Designing a minibinder for a helix-turn-helix regulator, one mutation at a time

The target is a helix-turn-helix transcriptional regulator from an unclassified Cenarchaeum; the sequence shown may be just one domain of it.

Target sequence: MDGLRLLRCICDEMRFGILEQLSQGEMTVGQIVQKIKRDQPLVSHHLKTLKECGIVSSESRGRHVVYRISSERLSALIVQIQEAGDEINDICDSTCCAK

Starting minibinder, 85 residues: SRKEELMRQLEELFEKIIEIVRKYDGEVAKKLEELFREFKEEPSVKNMARLYQTLRNAKKKLKKNKEFKPLVRLFYRVLFAFMAA

This is the structural model for those sequences.
Amino acid sequence: MDGLRLLRCICDEMRFGILEQLSQGEMTVGQIVQKIKRDQPLVSHHLKTLKECGIVSSESRGRHVVYRISSERLSALIVQIQEAGDEINDICDSTCCAK
Amino acid sequence: SRKEELMRQLEELFEKIIEIVRKYDGEVAKKLEELFREFKEEPSVKNMARLYQTLRNAKKKLKKNKEFKPLVRLFYRVLFAFMAA
């Protein structure tokens, strides 16, 4: 996977939101659905996409499937992207617009 | 050591942050204190992310406090430096 393919895999509002949740620890589909407040089939679809990209992995635990980000490095990257985006928003809020 | 010095800086900044959060919402402050303790005991990426996300949510709710946003940003810079050290 090159950097552009990684960006394409995460460049989606729902997929990035799922990754923000998973950076905090592994979760079942039900737990993710509860946090994101969206339909389970839609969440499952995006989890499948993230799994196909290799960004997320899964493990069966009893009758539930547990999802996680594939590595600690990827988890830290998601947090760093979140903060970079917030920093840009802070700059824009304080300097960008005369209202 | 560098990691120990960065942790001391995190503790100092956290004291200032938590003082502000307590005045706003005692329950959020209790959760942040728990998350910071857990991070200090085990400074994993998971515990860093949990602390980060909870503090990020508090920052959104406290955006009218002009001192809080710069304080939290400095905390993040030290936090990420600690993780990299």

Every structure, contact and outcome described here is computed by a structural model, not measured: likely, perhaps, but unverified.

1. Round 1 tests M48V in the binder's third helix. Computed binding goes down, so the starting design remains the current lead. Met48 rests against the target's Val79, and the shorter Val48 no longer keeps a steady contact with the target. Nearby, the binder's Tyr52 shifts its hydrogen bonding, losing a bond to the target's Glu83 while gaining bonds to Asp86 and the backbone of Gln82. A likely reason for the drop is size: valine is too small to replace methionine's greasy contact with Val79.

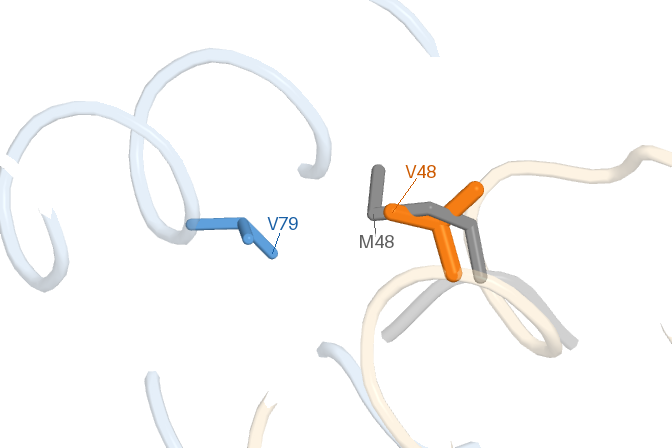
M48V in close-up, with the old side chain in gray, the new one in orange and the target's Val79 in blue. Only one of the repeated predictions is pictured each time, with dashes for its possible hydrogen bonds; a bond that most other predictions lack is treated as absent in the text.

2. Round 2 combines K46W/R50A, two changes on helix 3. Predicted binding is far weaker, and neither is kept. Lys46 lies against the target's Gln24 and Gly25; Trp46 keeps Gly25 but turns toward the target's Arg68 and Glu72. Arg50 also touches Gln24, while Ala50 hardly reaches it, and the binder's Ala49 loses its Gln24 contact too. New polar contacts appear, from Gln53 to the target's Ser23 and from Lys59 to Asp86, but they don't rescue the design. Alanine's small size probably contributes, though the pair can't be separated.

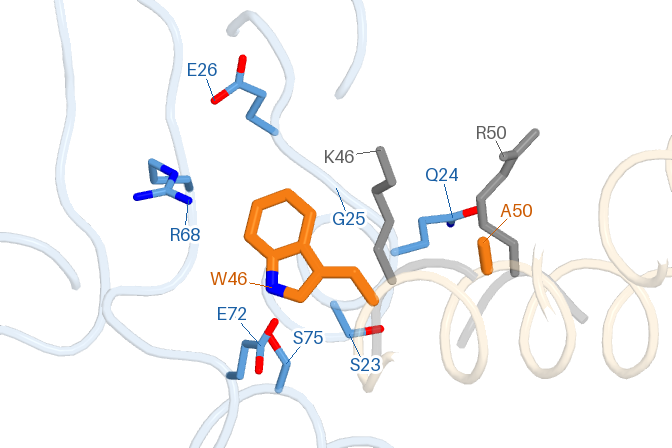
K46W/R50A, shown with the target's Ser23, Gln24, Gly25, Glu26, Arg68, Glu72 and Ser75.

3. Next comes K46Q/R73F, one mutation on helix 3 and one on helix 4. Computed binding goes down, and the current lead is unchanged. Gln46 touches the same target residues as Lys46 did, Gln24 and Gly25. The larger change is at 73: Arg73 forms salt bridges with the target's Glu87 and Asp90, whereas Phe73 only rests against Glu87. Tyr52 gains a hydrogen bond to Asp86. Losing a positive charge beside acidic residues is a plausible cause, but this round doesn't isolate it.

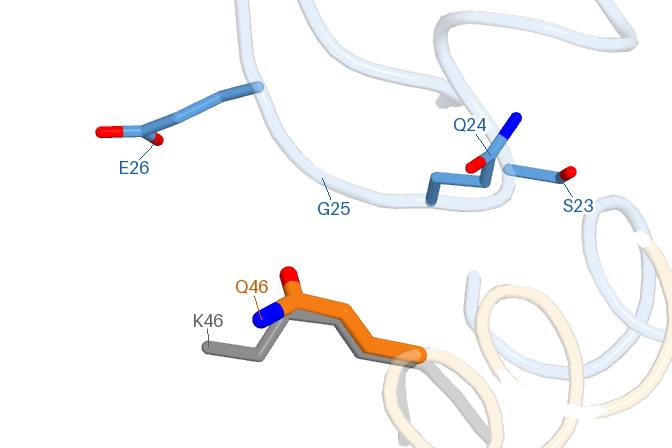
K46Q, one of this round's two mutations, beside the target's Ser23, Gln24, Gly25 and Glu26.

4. In round 4 the mutations are Q53D/R73K. Predicted binding is weaker, and the lead stays put. On helix 3, Gln53 touches the target's Gln24 and hydrogen-bonds to Gln82; Asp53 keeps only the first contact. On helix 4, Lys73 retains a salt bridge to Glu87 but not the one Arg73 makes to Asp90. Tyr52 also swaps a hydrogen bond to Glu83 for one to Asp86. Asp53 adds negative charge to a binder facing a largely acidic stretch of target, which may hurt, but the two mutations share the blame.

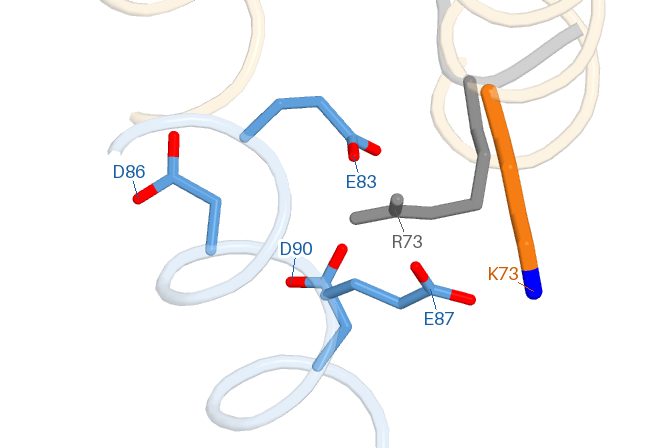
R73K, one of this round's two mutations, with the target's Glu83, Asp86, Glu87 and Asp90.

5. Round 5 pairs A49V/F80W. Computed binding drops a long way, and the lead is kept as it was. In that lead, Ala49 on helix 3 sits against the target's Ser23 and Gln24, and Phe80 on helix 4 covers Val79, Gln80 and Glu83. With both residues enlarged, the model no longer settles on a trustworthy arrangement at either position, so there are no new contacts to interpret. Extra bulk may be poorly tolerated here, but which residue matters more is unknown.

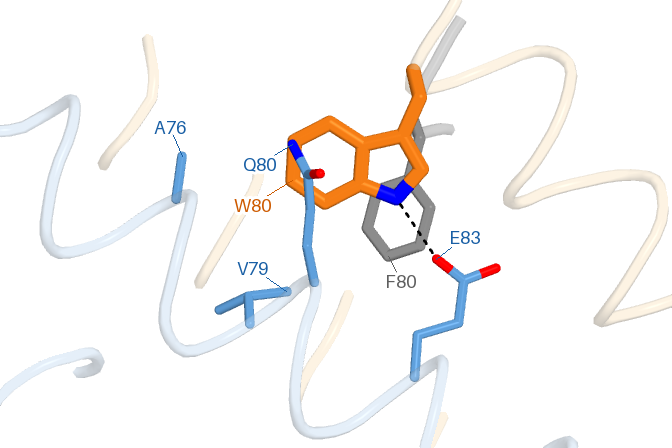
F80W, one of this round's two mutations, near the target's Ala76, Val79, Gln80 and Glu83.

6. Round 6 makes R73F alone. Predicted binding is weaker than the lead's, and arginine stays at 73. Arg73 has both a packing contact and a salt bridge with the target's Glu87, plus a second salt bridge to Asp90. Phe73 keeps only the packing against Glu87, while Tyr52 picks up a hydrogen bond to Asp86. The probable reason is charge: phenylalanine can't pair with the acids that arginine was serving.

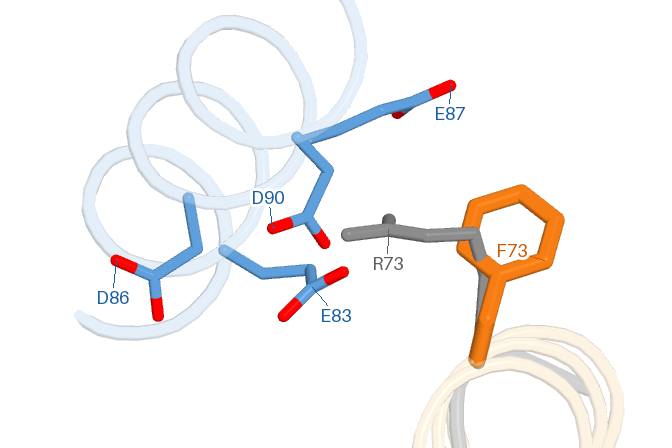
R73F, with the target's Glu83, Asp86, Glu87 and Asp90.

7. Another single mutation follows, R56Q on helix 3. Computed binding goes down, and the lead carries on unaltered. Arg56 forms a salt bridge with the target's Asp86; Gln56 scarcely meets that residue. The binder's Lys59 moves in to make its own salt bridge with Asp86, yet Tyr52 loses a hydrogen bond to Glu83. Glutamine is polar but uncharged, so a weaker attraction to the acidic surface probably explains the result, with Lys59 not fully making up for it.

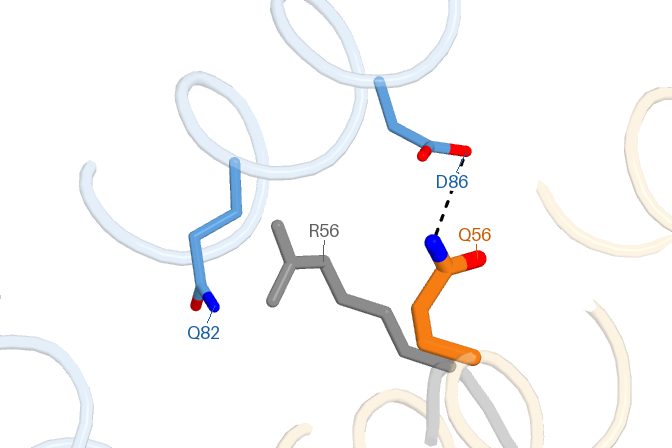
R56Q, with the target's Gln82 and Asp86.

8. The mutations in round 8 are K46Q/Y76F. Predicted binding is stronger, and both are carried forward in a new current lead. Gln46 still touches the target's Gln24 and Gly25, and Phe76, on helix 4, still lies against Glu83 just as Tyr76 did. Lys59 gains a salt bridge to Asp86. Tyr76 had no recorded hydrogen bond to the target, so losing its hydroxyl may cost little there. The contacts don't reveal which mutation brings the gain.

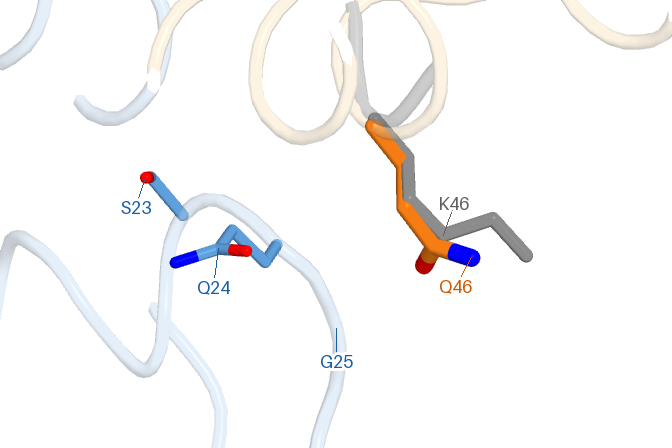
K46Q, one of this round's two mutations, beside the target's Ser23, Gln24 and Gly25.

9. Round 9 applies A49L/R73M to the new lead. Computed binding is far weaker, and neither mutation is kept. Ala49 had been resting against the target's Ser23, and Arg73 had been touching Asp90 and forming a salt bridge with it. The model can't place Leu49 or Met73 with confidence, so the new contacts can't be read. Two changes are plausible culprits, added bulk at 49 and lost charge at 73, and this round can't tell them apart.

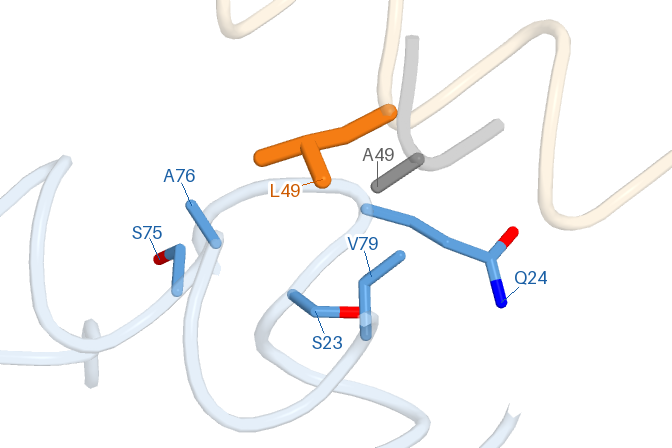
A49L, one of this round's two mutations, with the target's Ser23, Gln24, Ser75, Ala76 and Val79.

10. Round 10 brings A49F/Q53M. Predicted binding is weaker, and the lead holds. On contacts alone this is surprising: Phe49 touches the target's Glu20, Ser23, Gln24, Ser75, Ile78 and Val79, where Ala49 met only Ser23. Met53 keeps the contact with Gln24 but loses Gln53's hydrogen bond to Gln82, and the binder's Gln46 comes away from Gly25. More contacts evidently don't guarantee a better prediction, and those listed don't explain this one.

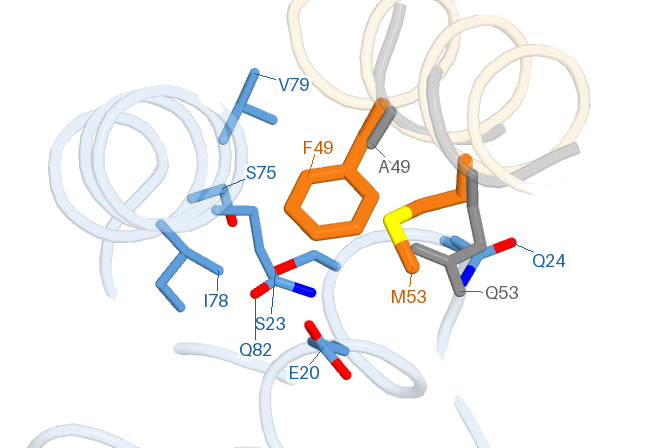
A49F/Q53M, with the target's Glu20, Ser23, Gln24, Ser75, Ile78, Val79 and Gln82.

11. Round 11 tries R50N/Y52F, both on helix 3. Computed binding falls sharply, and the lead is unchanged. Asn50 hardly reaches the target's Gln24, which Arg50 touches. Phe52 keeps Tyr52's packing against Val79, Gln82 and Glu83 but loses its hydrogen bonds to Glu83, including the one to that residue's backbone. Phenylalanine has no hydroxyl, so the lost hydrogen bonding is a likely part of the cost, alongside the shorter side chain at 50.

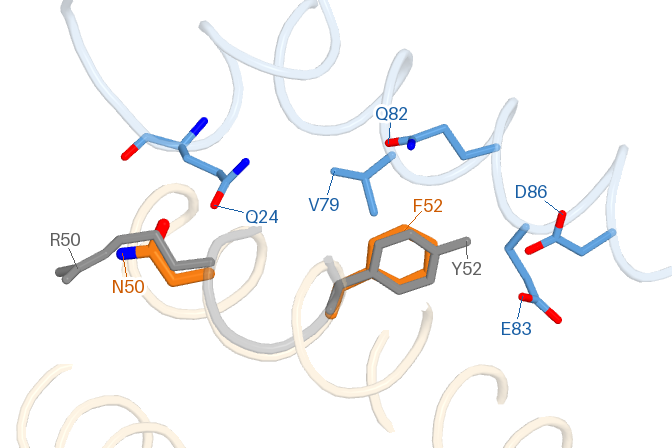
R50N/Y52F, with the target's Gln24, Val79, Gln82, Glu83 and Asp86.

12. Tyr52 changes again in round 12, this time as Y52H/R73N. Predicted binding is weaker, and both mutations are dropped. His52 still touches the target's Val79 and Gln82 and keeps one hydrogen bond to Glu83, but loses the bond to Glu83's backbone. Asn73 makes only slight contact with Glu83 and Asp90, replacing Arg73's salt bridge to Asp90. Arg50 gains a hydrogen bond to the backbone of Gln24, while Lys59 loses its salt bridge to Asp86. Reduced charge pairing is a reasonable explanation, though position 52 may contribute as well.

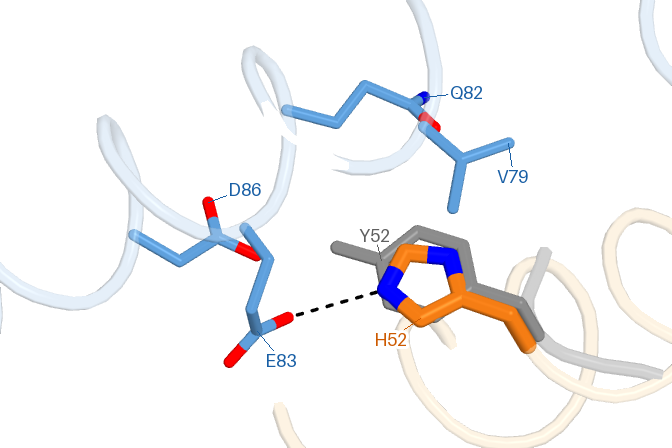
Y52H, one of this round's two mutations, with the target's Val79, Gln82, Glu83 and Asp86.

13. Round 13 returns to position 73 with K59R/R73F. Computed binding goes up, and both mutations join the current lead. Arg59, on helix 3, forms salt bridges with the target's Glu83 and Asp86, where Lys59 had only Asp86. Phe73 gives up the salt bridge to Asp90 but now lies against Glu83, Asp86, Glu87 and Asp90. R73F alone was unfavorable in the starting design; here Arg59's extra charge pairing may compensate. The lead also differs at 46 and 76, however, so that remains an inference.

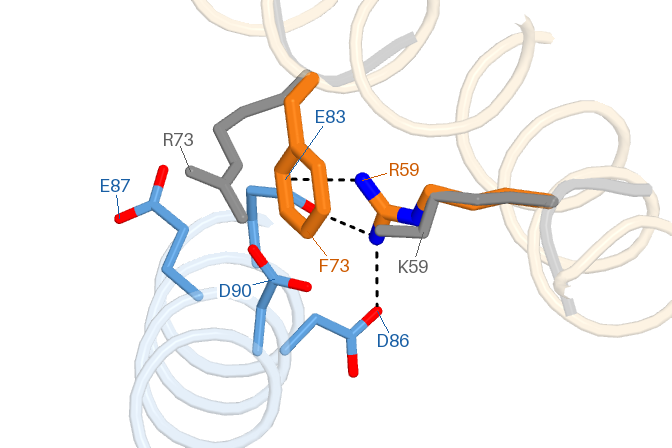
K59R/R73F, with the target's Glu83, Asp86, Glu87 and Asp90.

14. V45Y/Q46L is the pair in round 14, at the start of the helix 3 contact surface. Predicted binding is far weaker, and the lead stays the same. Val45 rests against the target's Glu72, Ser75 and Ala76; Tyr45 loses Ser75. Leu46 keeps Gln24 but loses Gly25. Arg50 gains a hydrogen bond to the backbone of Gln24, without rescuing the design. Tyrosine may be too large for the place valine occupies, but the pair leaves that unproven.

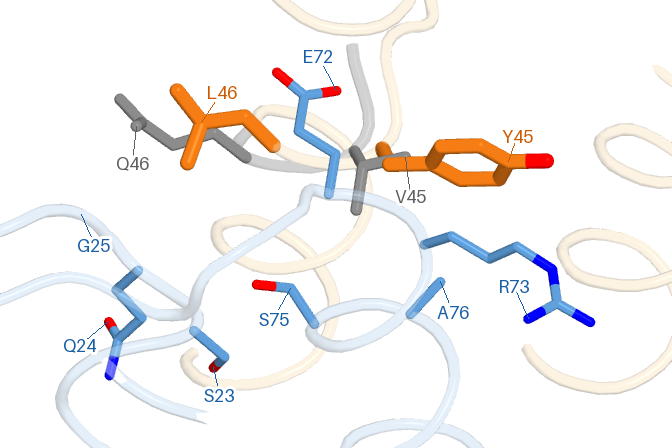
V45Y/Q46L, with the target's Ser23, Gln24, Gly25, Glu72, Arg73, Ser75 and Ala76.

15. Round 15 makes one mutation, Q46T. Computed binding is about level with the lead, and Gln46 is retained. Gln46 lies against the target's Gln24 and Gly25, whereas the shorter Thr46 only grazes Ser23, Gln24 and Gly25. That such a loosening changes so little suggests that contact at 46 contributes modestly to the prediction.

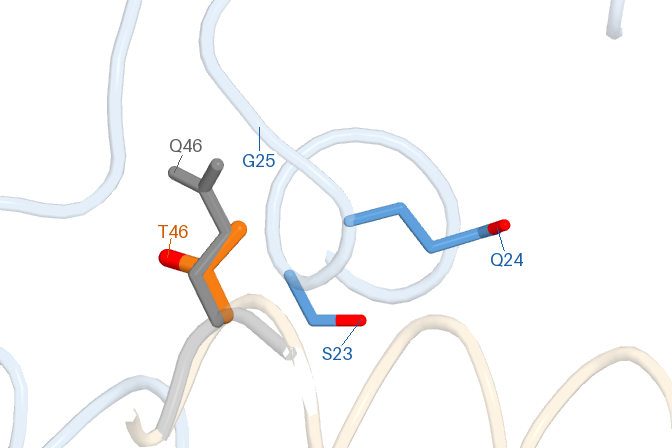
Q46T, with the target's Ser23, Gln24 and Gly25.

16. Round 16 is Q53Y, alone. Predicted binding is stronger, and Tyr53 enters the current lead. Gln53 hydrogen-bonds to the target's Ser23 and Gln82 and touches Gln24. Tyr53 gives up those hydrogen bonds but lies against Glu20, Gln24 and Val79. Its neighbors gain as well: Ala49 touches Gln24 and Arg56 touches Gln82. The broad aromatic side chain probably earns more from its wider contact than the glutamine did from its hydrogen bonds.

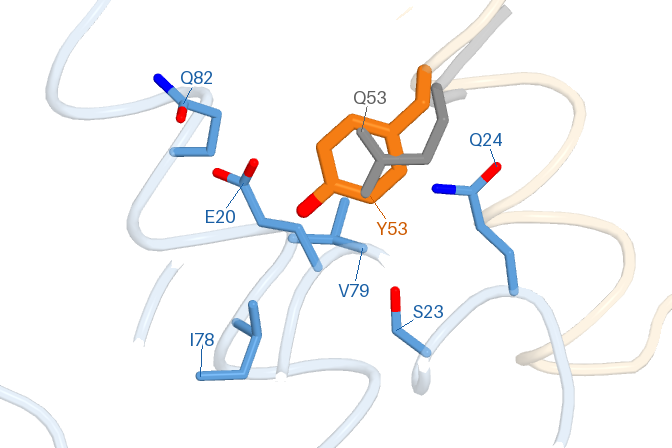
Q53Y, with the target's Glu20, Ser23, Gln24, Ile78, Val79 and Gln82.

17. Round 17 moves to the binder's first helix with I17A/K23A. Computed binding is essentially unchanged, and the lead keeps Ile17 and Lys23. Neither residue has a steady contact with the target before or after the change. Their distance from the interface probably accounts for the flat result.

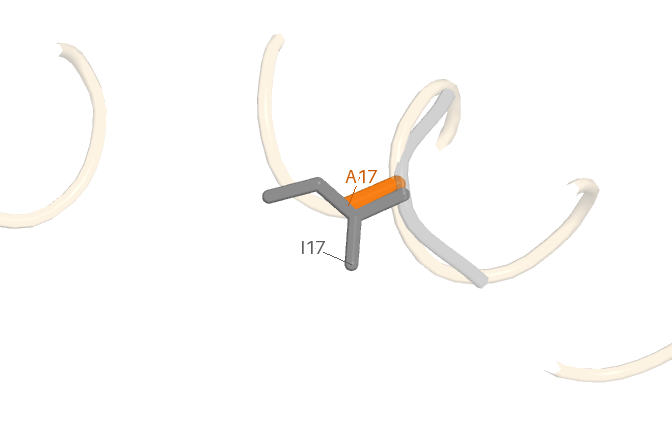
I17A, one of this round's two mutations, with no target residue close enough to be drawn.

The best design overall is therefore the lead from round 16, which carries K46Q/Q53Y/K59R/R73F/Y76F relative to the start. Its predicted binding is far stronger than the starting design's.

Final minibinder: SRKEELMRQLEELFEKIIEIVRKYDGEVAKKLEELFREFKEEPSVQNMARLYYTLRNARKKLKKNKEFKPLVFLFFRVLFAFMAA

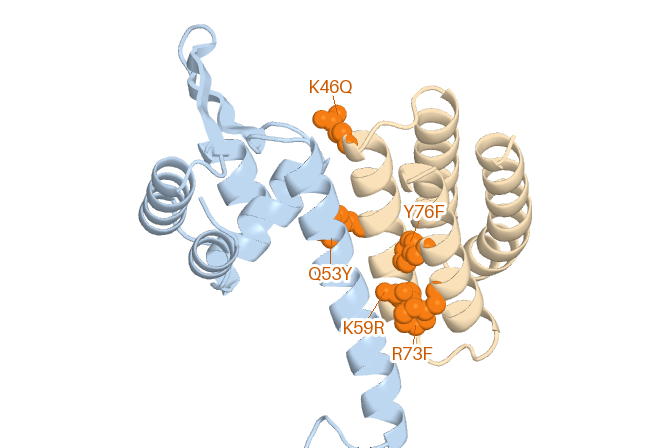
The whole final complex, with the target in pale blue, the binder in pale orange and the side chains that differ from the start as orange spheres.

What this target wants from a binder

The predictions favor a two-helix contact surface. On helix 3, Val45, Met48, Ala49, Tyr52 and Tyr53 supply most of the packing, while Arg56 and Arg59 supply charge. On helix 4, Phe73, Phe76 and Phe80 lie along the target's helix, with Lys69 pairing with Asp90.

The target's Glu83, Asp86, Glu87 and Asp90 form an acidic stretch, and the predictions favor meeting it with positive charge. Arg56 is the clearest case, since replacing it alone with glutamine weakens the prediction. Position 73 depends on context: phenylalanine is unfavorable in the starting design but part of an improvement when it arrives with Arg59.

Near the target's Val79, methionine is favored over valine at 48, and tyrosine over glutamine at 53. Tyr52 combines packing with hydrogen bonds to Glu83; both replacements tried there fared worse, though each came with another mutation. Ala49 is best left small, as valine, leucine and phenylalanine all appeared in weaker designs, again never alone. Keeping Val45, Arg50 and Phe80 is also the cautious choice, on similarly shared evidence.

Position 46 is more forgiving: glutamine and threonine come out about level, while tryptophan and leucine appear only in much weaker pairs. Phe76 arrived together with Gln46, so its own contribution is unknown. Above all, the predictions advise against counting contacts: Phe49 made many in a design that still came out weaker.